Client: The target is the UPF0102 protein COT45_02240: MDTRRQFGIGGEEKASGFLRNKGYCILDRNYRRKGGEVDIVCEKKGTVVFVEVKRRKTDLFGEPFEAVDERKRRRIARNAKRWLYEKKLLGKCDVRFDIVSIIQRNGREEIAHIEDAFRP
The starting nanobody, numbered sequentially, is: QVKLEESGGGSVQAGGSLRLSCAASGHTYGKYEIGWFRQVPGKEREGVARIETSDGSTWYADSVRDRFTISQDNAKNTVYLQMNSLKLEDTAIYYCTLTFIFRRGHTITIYVWGQGTQVTVSS

Co-folded model of the target and the binder:
Amino acid sequence: MDTRRQFGIGGEEKASGFLRNKGYCILDRNYRRKGGEVDIVCEKKGTVVFVEVKRRKTDLFGEPFEAVDERKRRRIARNAKRWLYEKKLLGKCDVRFDIVSIIQRNGREEIAHIEDAFRP
Amino acid sequence: QVKLEESGGGSVQAGGSLRLSCAASGHTYGKYEIGWFRQVPGKEREGVARIETSDGSTWYADSVRDRFTISQDNAKNTVYLQMNSLKLEDTAIYYCTLTFIFRRGHTITIYVWGQGTQVTVSS
């Protein structure tokens, strides 16, 4: 079964599990405000990380960045700043923007985590 | 792409031992970490052990420390989990996982899971 809604829900849960296994603390999920959404907000060693979760059906090797265009990058950055402001963290912590891509093929899953995938 | 095959599961009495194997095929290049997690149906998955192939460093969950040993045979792209002094609570489906890390302007981590193998510990 391949519906965008079904795949997206399972994908974010899997991305969260992967991040926890790598030592990230999940701070928020599906943070929504006017103009956009941040899929996962997490933290590790004092760095707050804003994560975009992408779903792919092919090998991610070689194309980690083409899935987030300039407009989307700006929206994510704006919502990250808003999140930081709401949590009274703006200007008080290091910030990073990551991508987590989930690839399903032949009954198997691959997850690709691209650290520091883009800068606003 | 990378394919993981787990083997070595089965049934054993408490206090006994089992050895799990995870063979990676279609392996690409570079340094990687192979590990195991387990899941009892209806419960959350639990990390068990992992080994980083580049420097041999290991990690173990507190619940298995001193009873389980993870080791590698790089010539065969195979990792073994030796499970000693098995307890009833070790009963679970054990999943091999492979994580490889490389840099292409960024640090990229790819995580692959196997199909799982059943381990059953009985009294």

Consultant: All structures and binding effects here are computed predictions, not experimental measurements.

Client: What does T53->S do? The binder's T53, in CDR2, has no lasting contact with the target.

Consultant: It is predicted to be advantageous, and this mutant becomes the reference, the design to build on and compare against. S53 does not engage the target either, so contacts don't explain the gain.

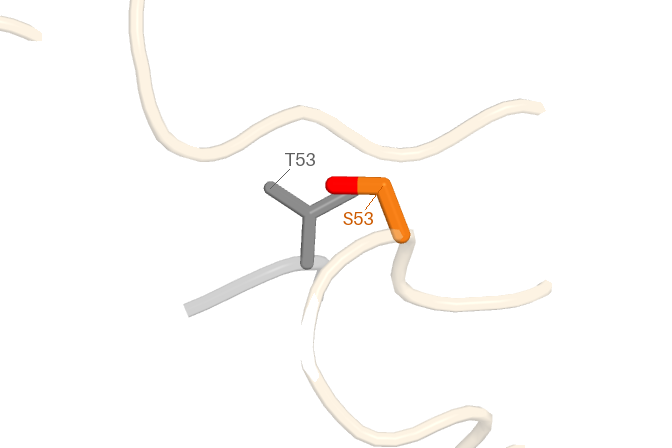
T53->S, with the old side chain gray and the new one orange; target residues, otherwise blue, are too distant to appear. Each close-up shows one of several predicted models, with close polar atoms joined by dashes; the description keeps to bonds found in a majority of the models.

Client: And Y29->L/T107->A? Y29, in CDR1, rests on the target's F61. T107, in CDR3, lies against the target's E115, and their backbones share a hydrogen bond.

Consultant: The pair is predicted to be severely damaging. L29 leaves F61, and A107 keeps only the backbone bond. Lost packing at either site may outweigh a new backbone bond between framework W113 and the target's E109.

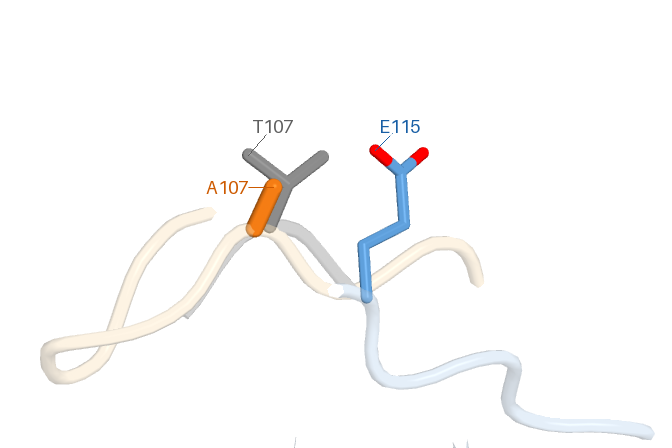
T107->A beside the target's E115.

Client: What about R104->G? This CDR3 arginine hydrogen-bonds to the backbone of the target's G62.

Consultant: That is predicted to be highly damaging. G104 loses the contact, although the binder's R45 gains a salt bridge to the target's E109. The G62 bond probably anchors the loop in this reference.

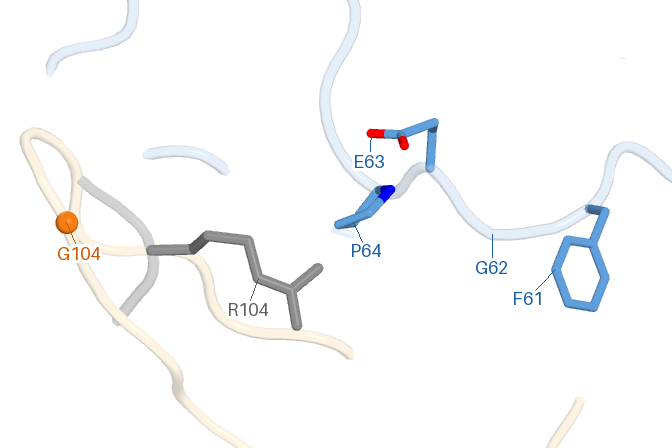
R104->G near the target's F61, G62, E63 and P64.

Client: Take Y29->F/R104->D/I108->D/Y111->E. Y29 and R104 meet the target's F61 and G62. In CDR3, I108 touches the target's I114, while Y111 touches its F18 and I111 and bonds to the I111 backbone.

Consultant: Together they are predicted to be severely damaging. No reliable binding arrangement emerges. Burying aspartate against the hydrophobic I114 could be costly, but no substitution is isolated.

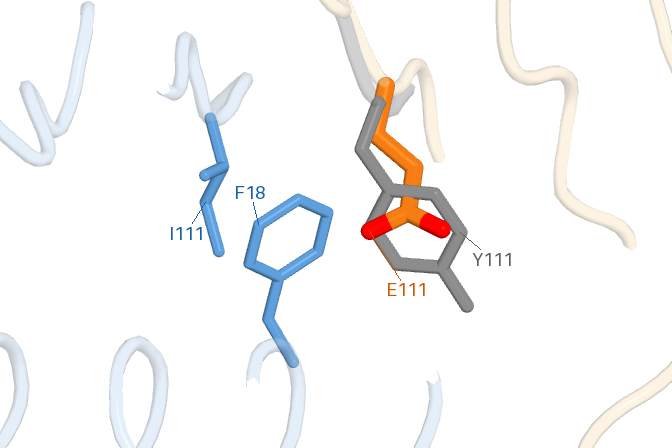
Y111->E, overlaid on the reference pose, with the target's F18 and I111.

Client: How does T109->F/I110->F fare in CDR3? T109 touches the target's F18, hydrogen-bonds to its K22 and pairs with its H113 backbone. I110 sits against the target's F61 and A112.

Consultant: This mutant is predicted to be strongly damaging, and its placement is uncertain. The rings may be too bulky where the backbones run close together.

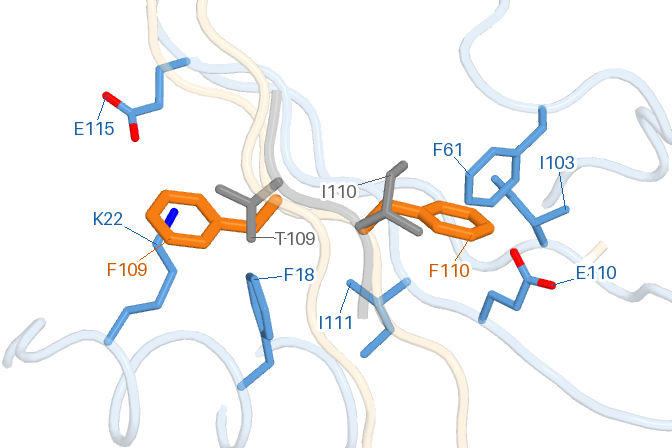
T109->F/I110->F on the reference pose, among target residues including F18, K22 and F61.

Client: Consider F100->Y/F102->W/T109->D/Y111->F, all in CDR3. F100 touches the target's F61, F102 has no stable partner in this reference, and T109 and Y111 share the target's F18.

Consultant: The set is predicted to be very damaging, leaving no trustworthy contacts to read. Aspartate may suit the F18 ring poorly, though the aromatic swaps could also contribute.

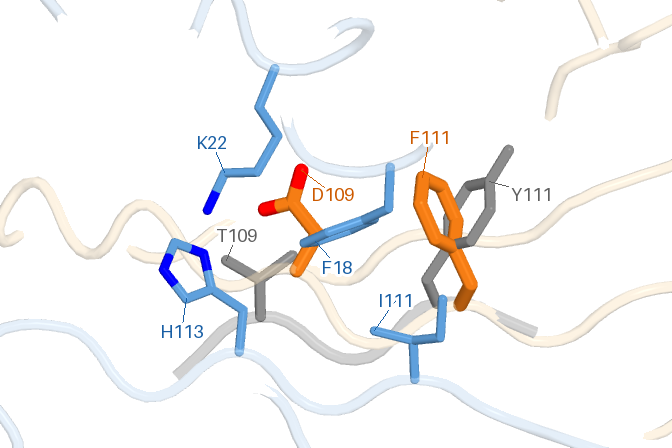
Y111->F and T109->D on the reference pose, with the target's F18, K22, I111 and H113.

Client: And F102->L/T107->P? Of these, only T107 holds the target steadily, at E115.

Consultant: It is predicted to be severely damaging, with no dependable docking. Proline lacks an amide hydrogen and restricts the backbone, so it plausibly disrupts pairing with E115. An effect of L102 can't be excluded.

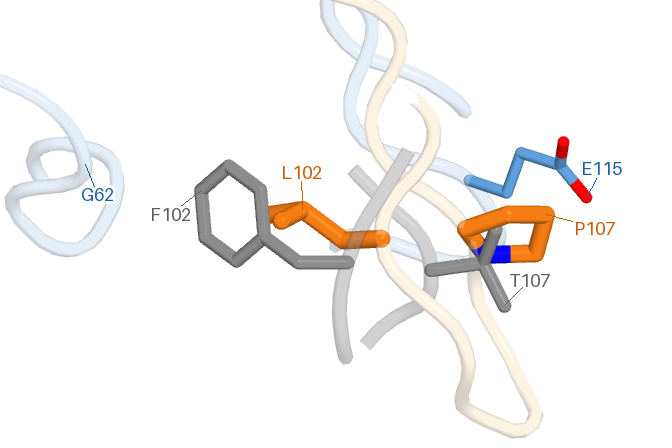
F102->L/T107->P on the reference pose, near the target's G62 and E115.

Client: What happens with S53->N, at the CDR2 position that sits clear of the target?

Consultant: It is predicted to be damaging, so serine stays. N53 also lacks a steady contact, and the interface offers no explanation. Since serine beats both threonine and asparagine, the loop may prefer a small residue.

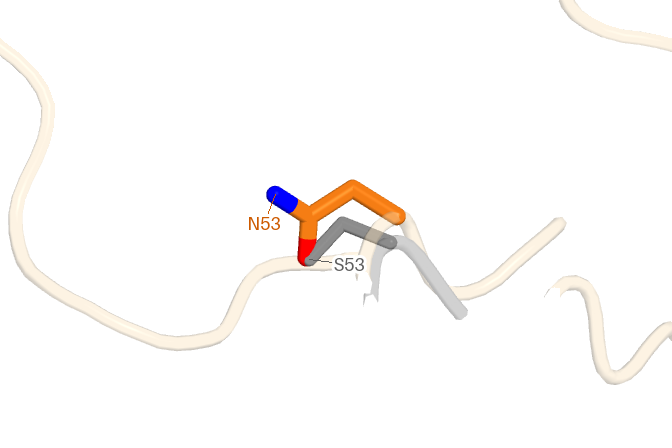
S53->N, with no target residue near enough to show.

Client: How about Y29->E/T109->D? The old residues lean on the target's F61 and F18 respectively, and T109 also bonds to its K22 and H113.

Consultant: These substitutions are predicted to be highly damaging. The binder has no convincing position, perhaps because either carboxylate makes a poor partner for an aromatic surface.

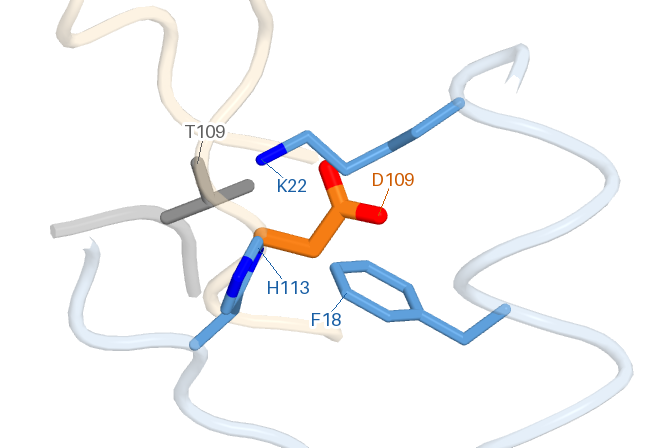
T109->D on the reference pose, with the target's F18, K22 and H113.

Client: F100->V/T109->A changes residues touching those same target rings, F61 and F18. What follows?

Consultant: This too is predicted to be very damaging, and the bound geometry is unresolved. Smaller side chains may cover the rings less well, though their separate effects are unknown.

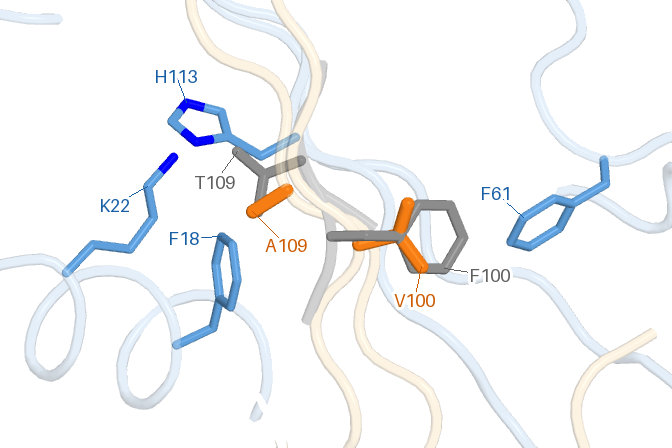
F100->V/T109->A on the reference pose, with the target's F18, K22, F61 and H113.

Client: And F100->V/R104->G, where the originals contact the target's F61 and G62?

Consultant: The combination is predicted to be strongly damaging. Neither new residue keeps hold of the target. R104->G alone is already costly in this reference, so valine's share is unclear.

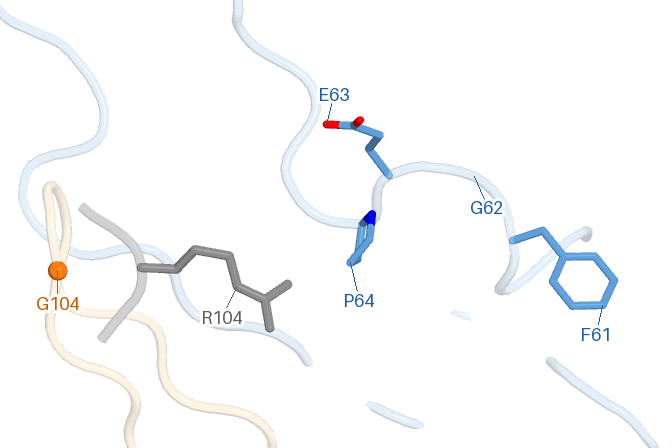
R104->G alongside target residues F61 through P64.

Client: What of T107->K/T109->Y/I110->M/Y111->L? This stretch pairs with the target's backbone at E115, H113 and I111, and touches its F18, F61 and A112.

Consultant: It is predicted to be severely damaging, and no credible complex results. Reshaping so many side chains may upset the backbone pairing, but none can be blamed individually.

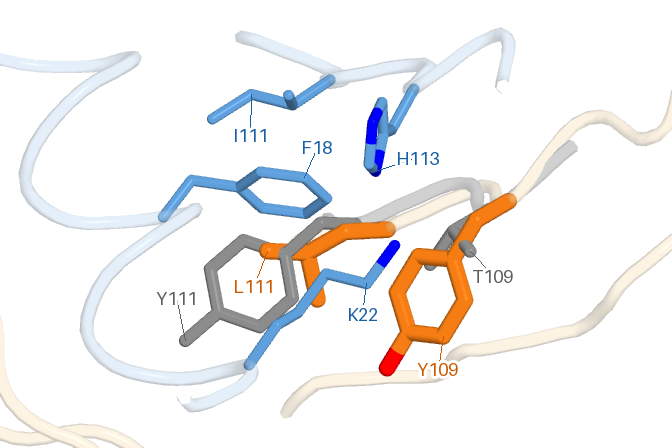
T109->Y and Y111->L with the target's F18, K22, I111 and H113.

Client: How does K31->D/Y111->E compare? K31, in CDR1, has no regular target partner. Y111 lies against the target's F18 and I111, with a backbone bond to the latter.

Consultant: This mutant is predicted to be advantageous and becomes the reference, retaining S53. D31 makes no steady contact. E111 keeps the F18 contact and backbone bond, but both it and the binder's W113 stop packing against I111. The target's E109 gains a salt bridge from the binder's R45 and a backbone bond from W113. The framework may settle better against the target, though either substitution could be responsible.

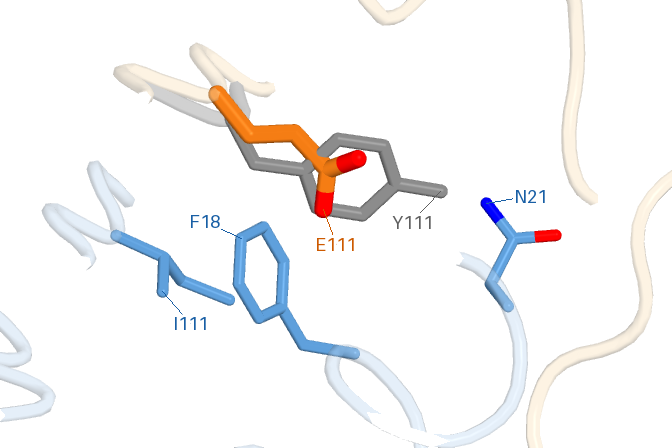
Y111->E with the target's F18, N21 and I111.

Client: From there, what does R50->L/T107->K/T109->V/I110->F do? R50, in CDR2, has no persistent target contact. On the target, T107 meets E115, T109 meets F18, K22 and H113, and I110 now meets E110 and A112.

Consultant: The change is predicted to be highly damaging, and the binder can't be placed reliably. Valine removes the hydroxyl available to K22, and phenylalanine may crowd position 110; both remain possible causes.

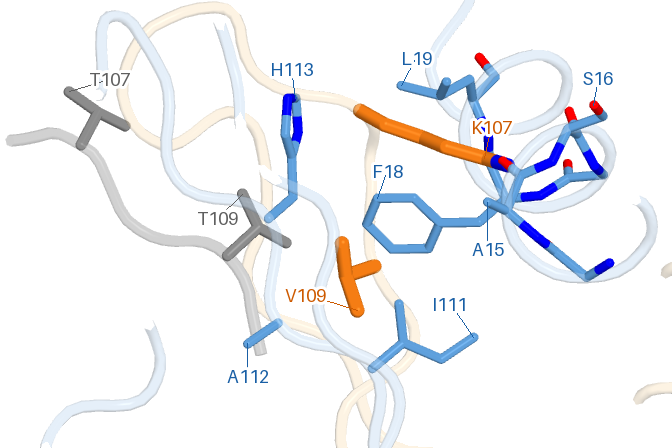
T109->V and T107->K on the reference pose, with target residues including F18, I111, A112 and H113.

Client: And I101->V/R104->G/G105->R/T107->K in CDR3? In the current reference, only T107 among these consistently touches the target, at E115.

Consultant: It is predicted to be advantageous, and all four substitutions carry forward. K107 keeps the backbone bond and packing with E115 and adds a salt bridge to it. V101, G104 and R105 have no stable target partners. The target's K22 trades its hydrogen bond with the binder's T109 for a salt bridge with the binder's E111.

Charge pairing plausibly helps, although K107 isn't isolated and also appears in damaging combinations. Removing R104 may cost less here because its G62 bond is already absent.

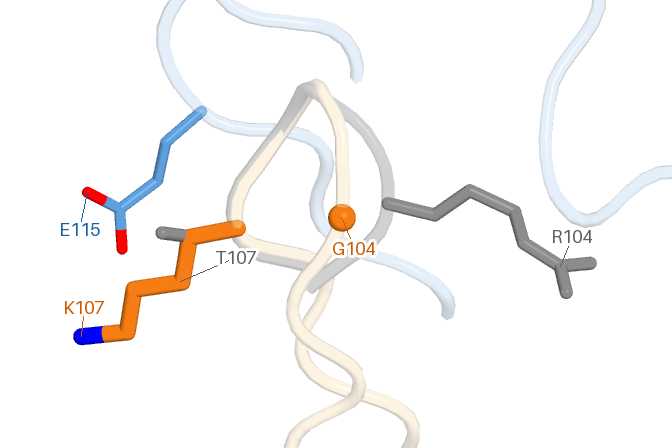
T107->K and R104->G, with the target's E115.

Client: Which design is best overall?

Consultant: The one carrying K31->D/T53->S/I101->V/R104->G/G105->R/T107->K/Y111->E, a set predicted to be strongly advantageous over the start: QVKLEESGGGSVQAGGSLRLSCAASGHTYGDYEIGWFRQVPGKEREGVARIESSDGSTWYADSVRDRFTISQDNAKNTVYLQMNSLKLEDTAIYYCTLTFVFRGRHKITIEVWGQGTQVTVSS

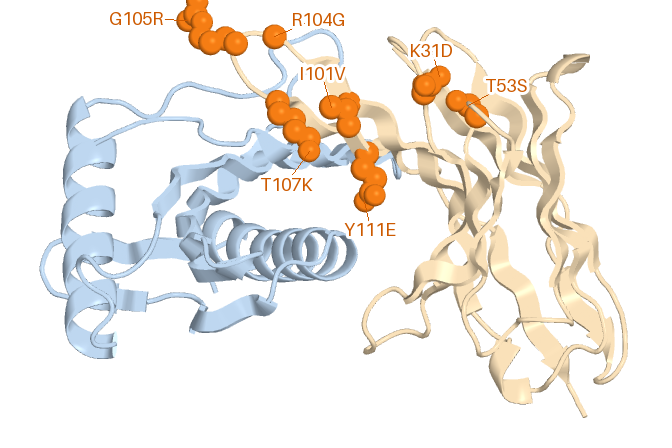
The final complex, with the target pale blue, the binder pale orange and side chains that differ from the start as orange spheres.

Client: So what does this target want from a binder?

Consultant: The predictions favor a CDR3 running alongside a target strand, with binder positions 107, 109, 111 and framework 113 bonded to the backbones of E115, H113, I111 and E109. They favor compact threonine at 109 against the target's F18, histidine at 106 and hydrophobic isoleucine at 108 against its F65 and I114, and isoleucine at 110 against its A112.

Around that core, they favor complementary charges: the binder's K107, E111, R45 and E44 meet the target's E115, K22, E109 and R20 respectively. Away from the interface, serine is preferred at binder position 53.

They disfavor removing R104 while it bonds to the target. Proline at 107, aspartate at 108 or 109, aromatic bulk at 109 or 110, and losing the rings at 29 or 100 also look best avoided, though that evidence comes only from combined substitutions.